# Side-chain changes in a nanobody directed at a plasmid stabilization protein

The target is a plasmid stabilization protein from Streptomycetaceae.

Target sequence: MRYAIVWDEVAIDTAARFLKDDHDGLRQVMDAVDLLADNPRPDGTFEYGSPDLRRMHVGRHRVMYEITDNVLTIVVIHLGRLS

Starting nanobody, numbered sequentially along the chain: QLQLVESGGGLVQPGGSLRLSCEASGFTFSDYSFGWYRQAPGKQRELVAYIARLGTALYADSVKGRFTISRDNAKNTVYLQMNSLRPEDTAIYYCAKYDLLPDGRYTDYWGKGTPVTVSS

Structure prediction before any mutation:
Amino acid sequence: MRYAIVWDEVAIDTAARFLKDDHDGLRQVMDAVDLLADNPRPDGTFEYGSPDLRRMHVGRHRVMYEITDNVLTIVVIHLGRLS
Amino acid sequence: QLQLVESGGGLVQPGGSLRLSCEASGFTFSDYSFGWYRQAPGKQRELVAYIARLGTALYADSVKGRFTISRDNAKNTVYLQMNSLRPEDTAIYYCAKYDLLPDGRYTDYWGKGTPVTVSS
């Protein structure tokens, strides 16, 4: 089953800031998020209060996302950089 | 042979529009993300738009709201629609393909570029 990937505006704006100075980090994050379309709950991600609200670490970044199984949708809610 | 061929550049007045194309060959187009860079004389190369494998688009602040990146996997082509062009958009525009090497580094493959001049 393939999920649709939708980005909240705040998360998209944060990712766009990486265009200036962290191209490798941007590519790592975008590749990892796109893989969620085929596997929304991969090993190594963390539940954040429910199995549908999750955190994924990608290199020096963390991605918060929400899964809605009944409409096969993942919403990327927040993107942060460690340090 | 891996190739990225940009086209669609030219001379345009401020406020005008151009649509750049990047035709790709020699690899499985749908497996990769792409970007449009630009470089003006004496300036550093700037990534202005990025499109992920599944179509998520990102833009530099300097072009947000004016430029649109898109992809057509059936035509192996990436587009950059540039509206409301300004003199500061004058540059050579390059299409780039991103490839992850086995050692974890990314490489960029670049086209030869297409020049865009915005001038009255």

All structures and outcomes here come from computational prediction, not from measurement.

Round 1. Tyr98Ser, in the binder's CDR3, improves predicted binding. The tyrosine rests against target Arg27, whereas the serine hydrogen-bonds to it. Nearby, the backbone of binder Gly104 gains a hydrogen bond to target Gln28 and binder Tyr106 meets target Asp24, although binder Tyr50 and Leu58 lose touch with target Leu26. A small polar residue probably lets CDR3 settle better against the target helix. The change is carried forward.

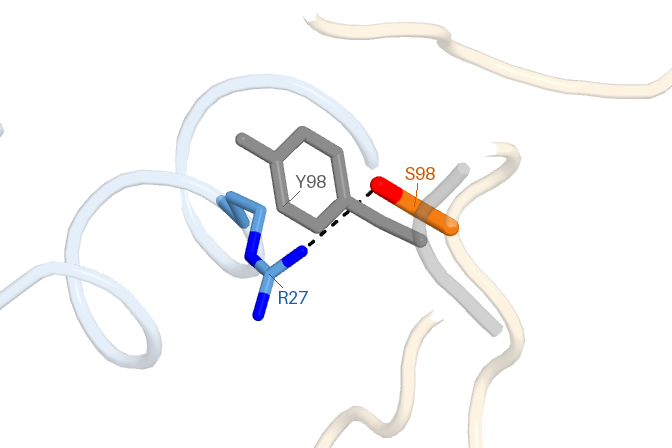
Tyr98Ser beside target Arg27, with the old side chain in gray, the new one in orange and the target in blue. Here and below, any dashes link polar atoms that lie close in one sampled model; a bond that most other predictions lack is treated as absent in the text.

Round 2. Tyr106Lys, also in CDR3, greatly reduces predicted binding relative to the best design so far. The tyrosine lies across target Asp24, Arg27 and Gln28, hydrogen-bonding to Asp31 and to the backbone of Arg27. With lysine, the binder cannot be placed reliably. A flexible cation could in principle pair with the aspartates, but it seems a poor substitute for the broad ring and its hydroxyl.

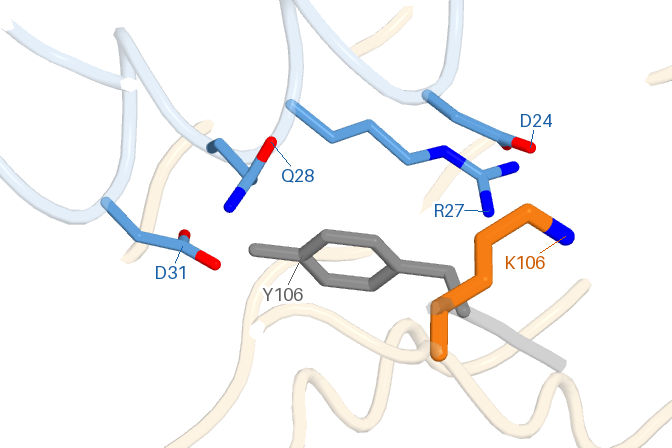
Tyr106Lys with target Asp24, Arg27, Gln28 and Asp31.

Round 3. With Arg53Lys in CDR2, predicted binding is improved. Both residues hydrogen-bond through their backbone to target Asp34, but lysine adds a salt bridge to target Asp31. Since the charge is the same, the advantage probably comes from geometry, with the shorter side chain placing its charge better on this acidic stretch of helix. Lys53 joins Ser98 in the best design so far.

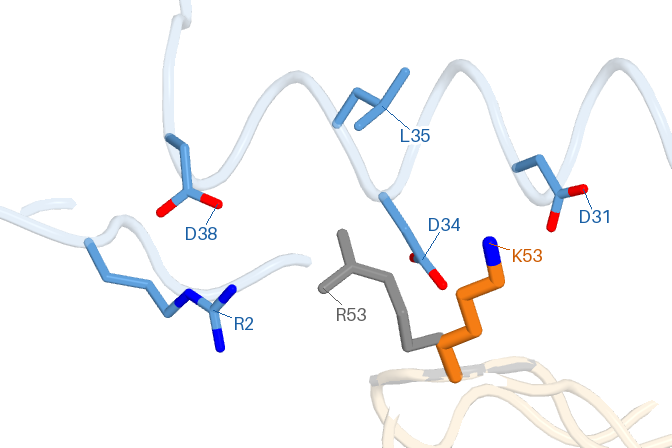
Arg53Lys among target Arg2, Asp31, Asp34, Leu35 and Asp38.

Round 4. Tyr106Phe sharply reduces predicted binding. The ring still lies against target Arg27 and Gln28, but the hydrogen bonds to Asp31 and the Arg27 backbone disappear, as does the contact with Asp24. Binder Ala52 also parts from target Met30. Phenylalanine lacks only the hydroxyl, which suggests that this group helps anchor CDR3 on a polar surface. Tyr106 stays.

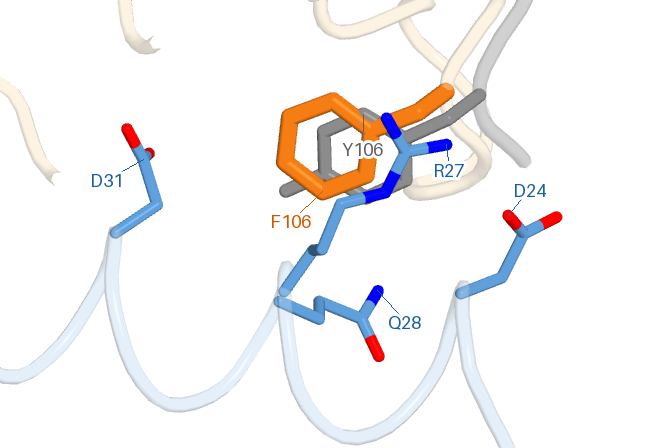
Tyr106Phe with target Asp24, Arg27, Gln28 and Asp31.

Round 5. Ala57Val, in CDR2, leaves predicted binding much reduced. Alanine only grazes target Ile12, and valine makes no lasting contact. The binder shifts, losing the contacts of its Tyr50 with target Leu19 and its Ala52 with target Met30, along with the salt bridge from its Lys53 to target Asp31. The effect may be indirect, since position 57 lies between two binder residues that do engage the target, Thr56 and Leu58.

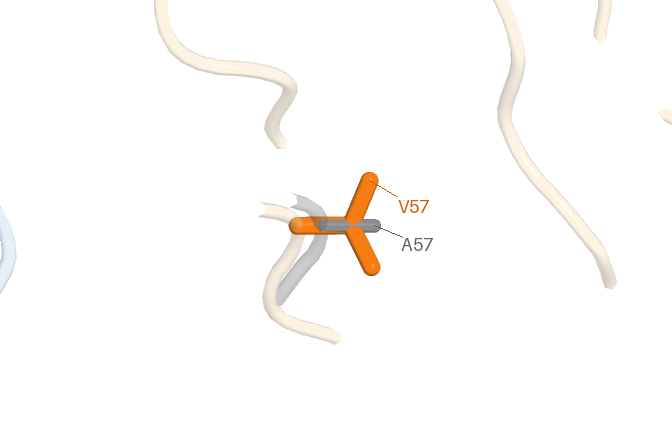
Ala57Val, with the old binder laid onto the new pose and no target residue near enough to draw.

Round 6. Ala52Lys, in the same loop, strongly reduces predicted binding. The alanine methyl group sits against target Met30, and the lysine variant has no dependable docked position. A long, charged side chain probably fits badly where a small nonpolar one meets methionine, so alanine is kept.

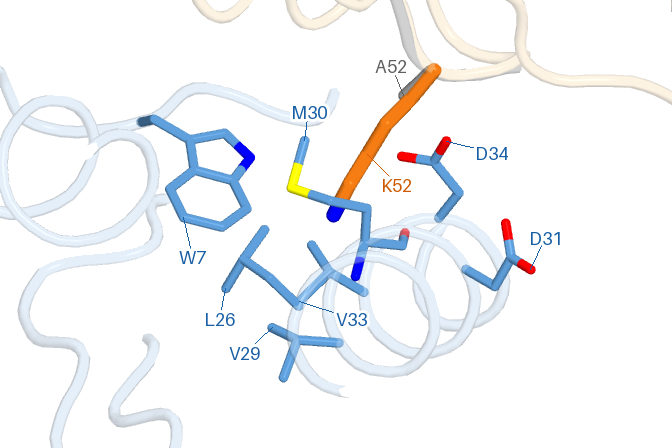
Ala52Lys laid onto the earlier design's pose, near target residues including Trp7, Met30, Asp31 and Asp34.

Round 7. After Leu54Gln in CDR2, predicted binding is greatly reduced. Leucine leans on target Asp34 and hydrogen-bonds to it through the backbone. Glutamine still touches Asp34 and forms a hydrogen bond to target Arg2, but the backbone bond is gone. Binder Tyr50 also trades target Leu19 for Met30, and binder Leu58 regains target Leu26. The new contacts apparently cannot make up for the way leucine seats the loop at Asp34.

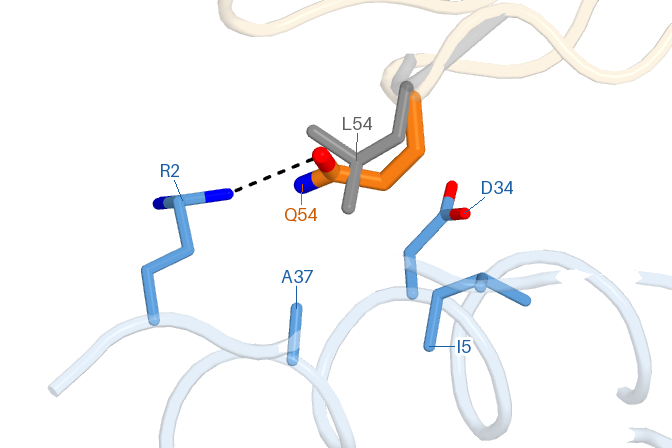
Leu54Gln with target Arg2, Ile5, Asp34 and Ala37.

Round 8. Asp108Phe, in CDR3, brings a large reduction in predicted binding. Aspartate forms a salt bridge with target Arg27, while the phenylalanine variant yields no trustworthy complex. The likely cost is the loss of the arginine's charge partner, perhaps compounded by the bulk of the ring.

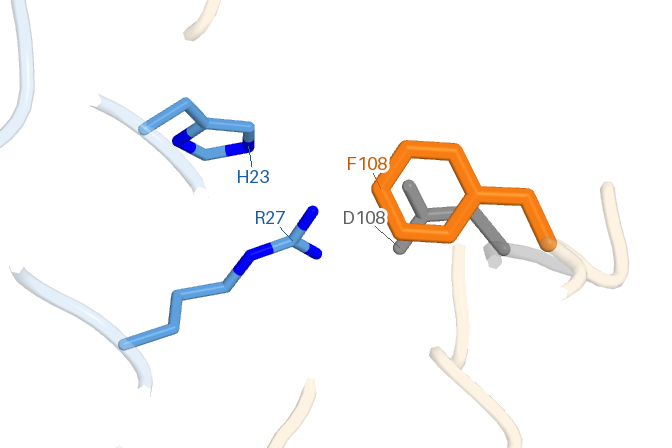
Asp108Phe laid onto the earlier design's pose, beside target His23 and Arg27.

Round 9. Ala52Val reduces predicted binding. Valine keeps the contact with target Met30 and reaches Asp34 as well, but the surrounding interface rearranges. Binder Tyr37 moves its hydrogen bond from target His23 to Arg27, binder Leu47 meets that same arginine, and binder Ser33 bonds to target Asp31. Meanwhile the binder's Lys53 salt bridge is lost, and its Tyr50 leaves target Leu19. Taken with the lysine result, this suggests that position 52 has little room to spare.

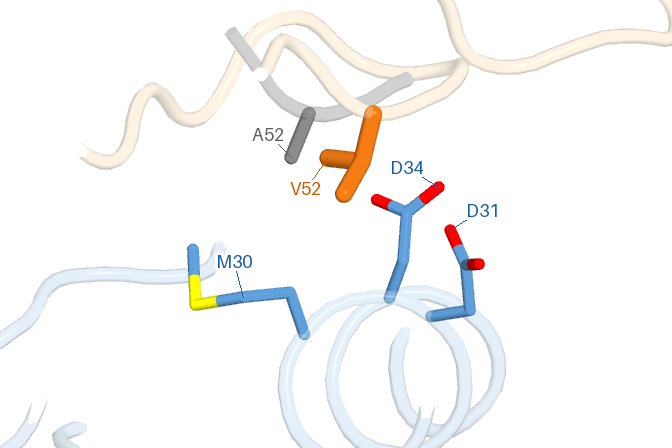
Ala52Val with target Met30, Asp31 and Asp34.

Round 10. Leu100Phe, in CDR3, greatly reduces predicted binding. Leucine has no persistent contact with the target, yet with phenylalanine the placement of the whole binder becomes uncertain. The contacts do not explain this result, and the change is dropped.

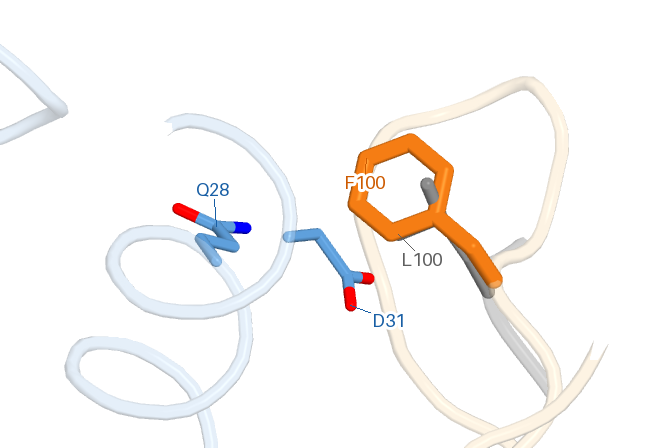
Leu100Phe with target Gln28 and Asp31.

Round 11. With Ser98Arg, predicted binding is sharply reduced. Serine hydrogen-bonds to target Arg27, and no reliable bound arrangement emerges once arginine replaces it. A large cation here would plausibly both crowd and repel the target's arginine. Serine, the smallest of the three residues compared at this position, is retained.

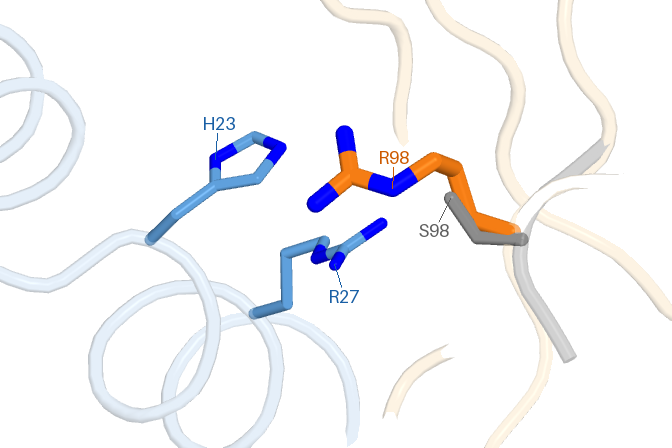
Ser98Arg laid onto the earlier design's pose, beside target His23 and Arg27.

Round 12. Leu54Asp reduces predicted binding by a wide margin. The binder adopts a different pose in which position 54 has neither its packing nor its backbone hydrogen bond at target Asp34, and the new aspartate merely brushes target Ser50. Repulsion between the two carboxylates is a reasonable inference. Charge is unlikely to be the whole story, however, because neutral glutamine also fares much worse than leucine.

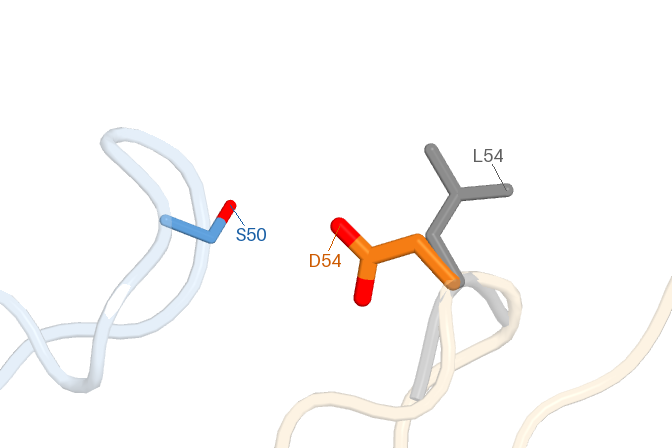
Leu54Asp near target Ser50, with the old binder laid onto the new pose.

Round 13. Tyr106Arg leaves predicted binding greatly reduced. The tyrosine's contacts with target Asp24, Arg27, Gln28 and Asp31 give way to a complex too uncertain to interpret. Arginine offers a flat group and hydrogen-bond donors, but its shape differs from that of tyrosine, and its charge may be unwelcome so near target Arg27.

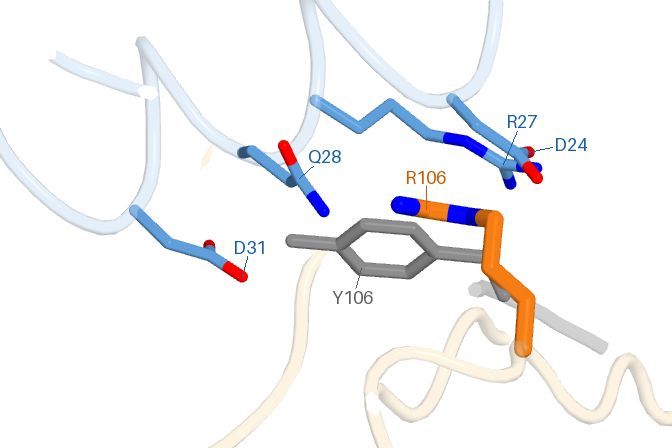
Tyr106Arg laid onto the earlier design's pose, with target Asp24, Arg27, Gln28 and Asp31.

Round 14. Asp108Arg strongly reduces predicted binding. Reversing the charge removes the salt-bridge partner of target Arg27, and the binder no longer docks in a well-defined way. Both a neutral ring and a cation do badly here, which points to the negative charge as the useful feature, though both are also much larger than aspartate.

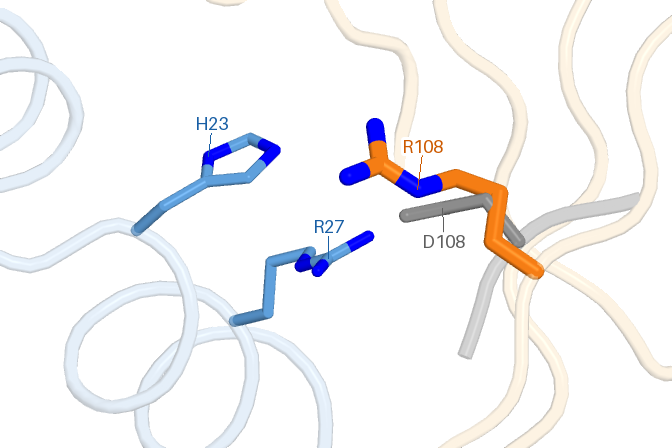
Asp108Arg laid onto the earlier design's pose, beside target His23 and Arg27.

Round 15. For Tyr106Asp, predicted binding is much reduced. No credible pose replaces the one in which tyrosine spans the target helix from Asp24 to Asp31. Aspartate is probably too short to cover that surface and may be repelled by the two target acids. The lysine, phenylalanine, arginine and aspartate variants together suggest that this site needs both ring and hydroxyl.

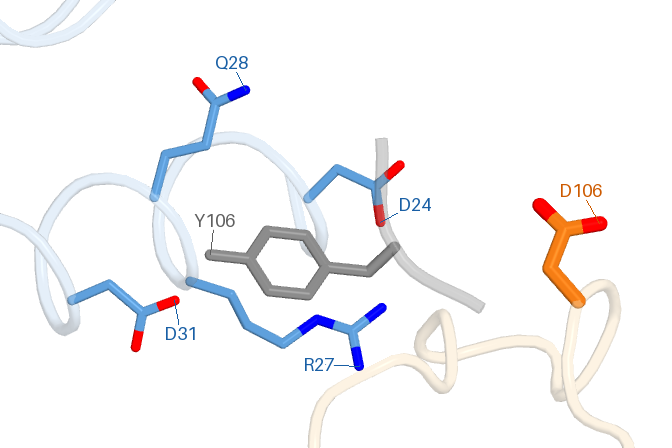
Tyr106Asp laid onto the earlier design's pose, with target Asp24, Arg27, Gln28 and Asp31.

Round 16. Gly104Ser, in CDR3, greatly reduces predicted binding. Glycine makes a backbone hydrogen bond to target Gln28, whereas the serine variant cannot be positioned with confidence. Glycine allows close approaches and backbone angles that other residues disfavor, and the loop may depend on either property.

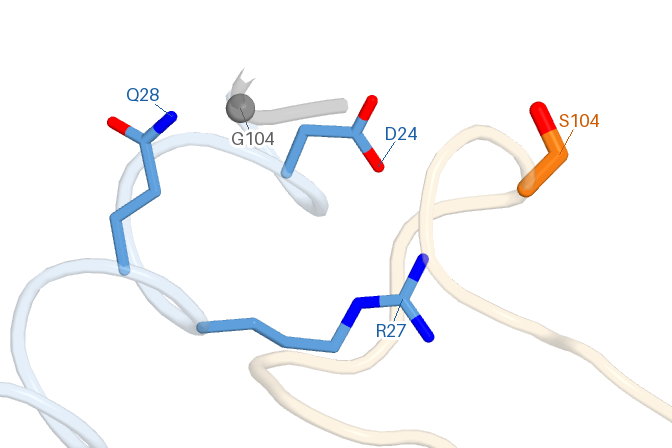
Gly104Ser laid onto the earlier design's pose, with target Asp24, Arg27 and Gln28.

Round 17. With Ala57Phe, predicted binding is reduced. A glancing contact with target Ile12 is exchanged for an equally light one with Met30. Binder Ser33 and Tyr37 gain hydrogen bonds to target Asp31 and Arg27, respectively, and binder Tyr50 moves from target Leu19 to Met30. As with valine at position 57, the binder's Ala52 contact and Lys53 salt bridge are lost. Phenylalanine costs less than the smaller valine, so size alone does not set the penalty.

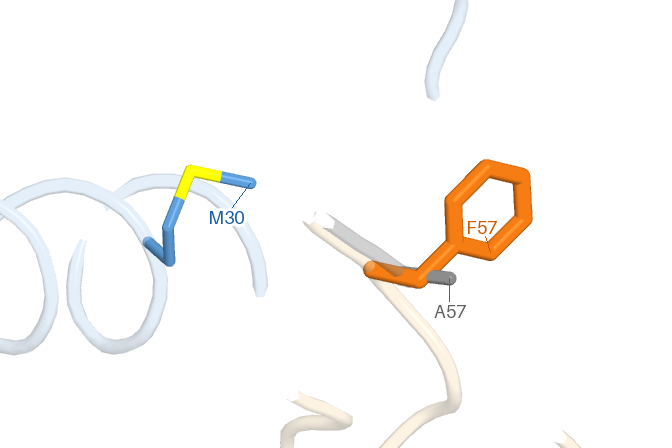
Ala57Phe near target Met30, with the old binder laid onto the new pose.

Round 18. Ala57Leu sharply reduces predicted binding. The variant has no reliable pose, a result that alanine's faint contact with target Ile12 does little to explain. All three larger hydrophobic residues rank below alanine, perhaps because they disturb how CDR2 sits. The best design so far is still that of round 3.

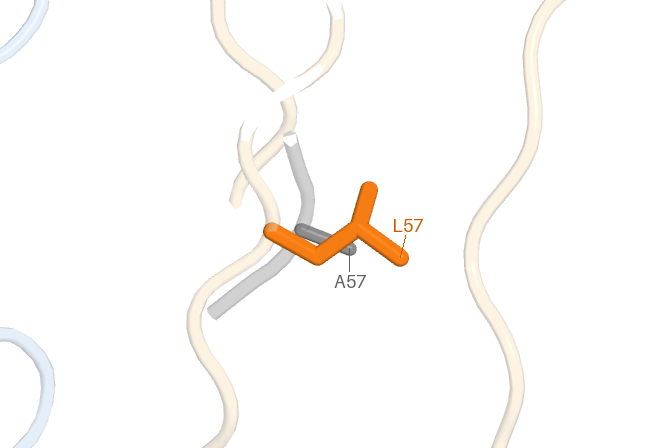
Ala57Leu laid onto the earlier design's pose, with no target residue near enough to draw.

Round 19. Leu100Pro improves predicted binding. Neither residue holds a steady contact with the target, but binder Ser98 now nestles against target Arg27 as well as hydrogen-bonding to it. Proline restricts the backbone and may hold CDR3 in a shape that suits the helix, although the contacts alone cannot establish this. The change is kept.

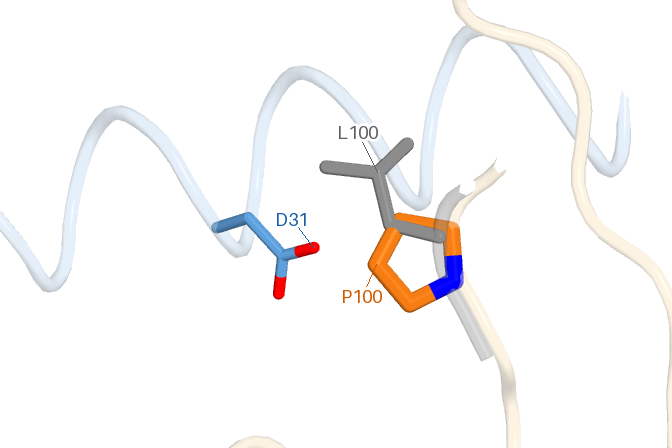
Leu100Pro with target Asp31.

The best design overall combines Tyr98Ser, Arg53Lys and Leu100Pro. Its predicted binding is greatly improved over the start, and its interface is modelled with confidence.

Final sequence: QLQLVESGGGLVQPGGSLRLSCEASGFTFSDYSFGWYRQAPGKQRELVAYIAKLGTALYADSVKGRFTISRDNAKNTVYLQMNSLRPEDTAIYYCAKSDPLPDGRYTDYWGKGTPVTVSS

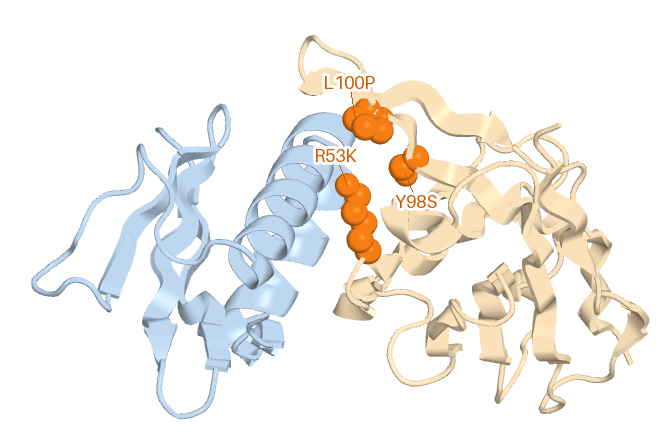
The whole final complex, with the target in pale blue, the binder in pale orange and the side chains that differ from the start as orange spheres.

Against this target, the predictions favor a binder that closely matches the charged helical face running from target His23 to Asp34. In CDR3, that means a tyrosine at 106 to lie along the helix and bond to target Asp31, with a small polar serine at 98 and an acidic aspartate at 108 to engage target Arg27. Proline at 100 and glycine at 104 are preferred, probably for loop shape. In CDR2, the favored residues are a small alanine at 52 against target Met30, lysine at 53 to pair with target Asp31, leucine at 54 against target Asp34, and alanine at 57.

Other modelled contacts come from positions that are never varied, so their preferences are untested. Binder Leu47, Tyr50, Thr56 and Leu58 cover a nonpolar patch formed by target Trp7, Ile12, Ala15, Leu19 and Met30. Binder Tyr37 bonds to target His23, and binder Lys64 pairs with target Asp13.

The predictions argue against placing positive charge beside target Arg27, removing the hydroxyl or ring at binder position 106, giving up the acid at 108, putting a polar or acidic residue at 54, and adding bulk at 52, 57, 100 or 104. They also give no reward for extra contacts gained at the expense of CDR2's existing bonds to target Asp31 and Asp34.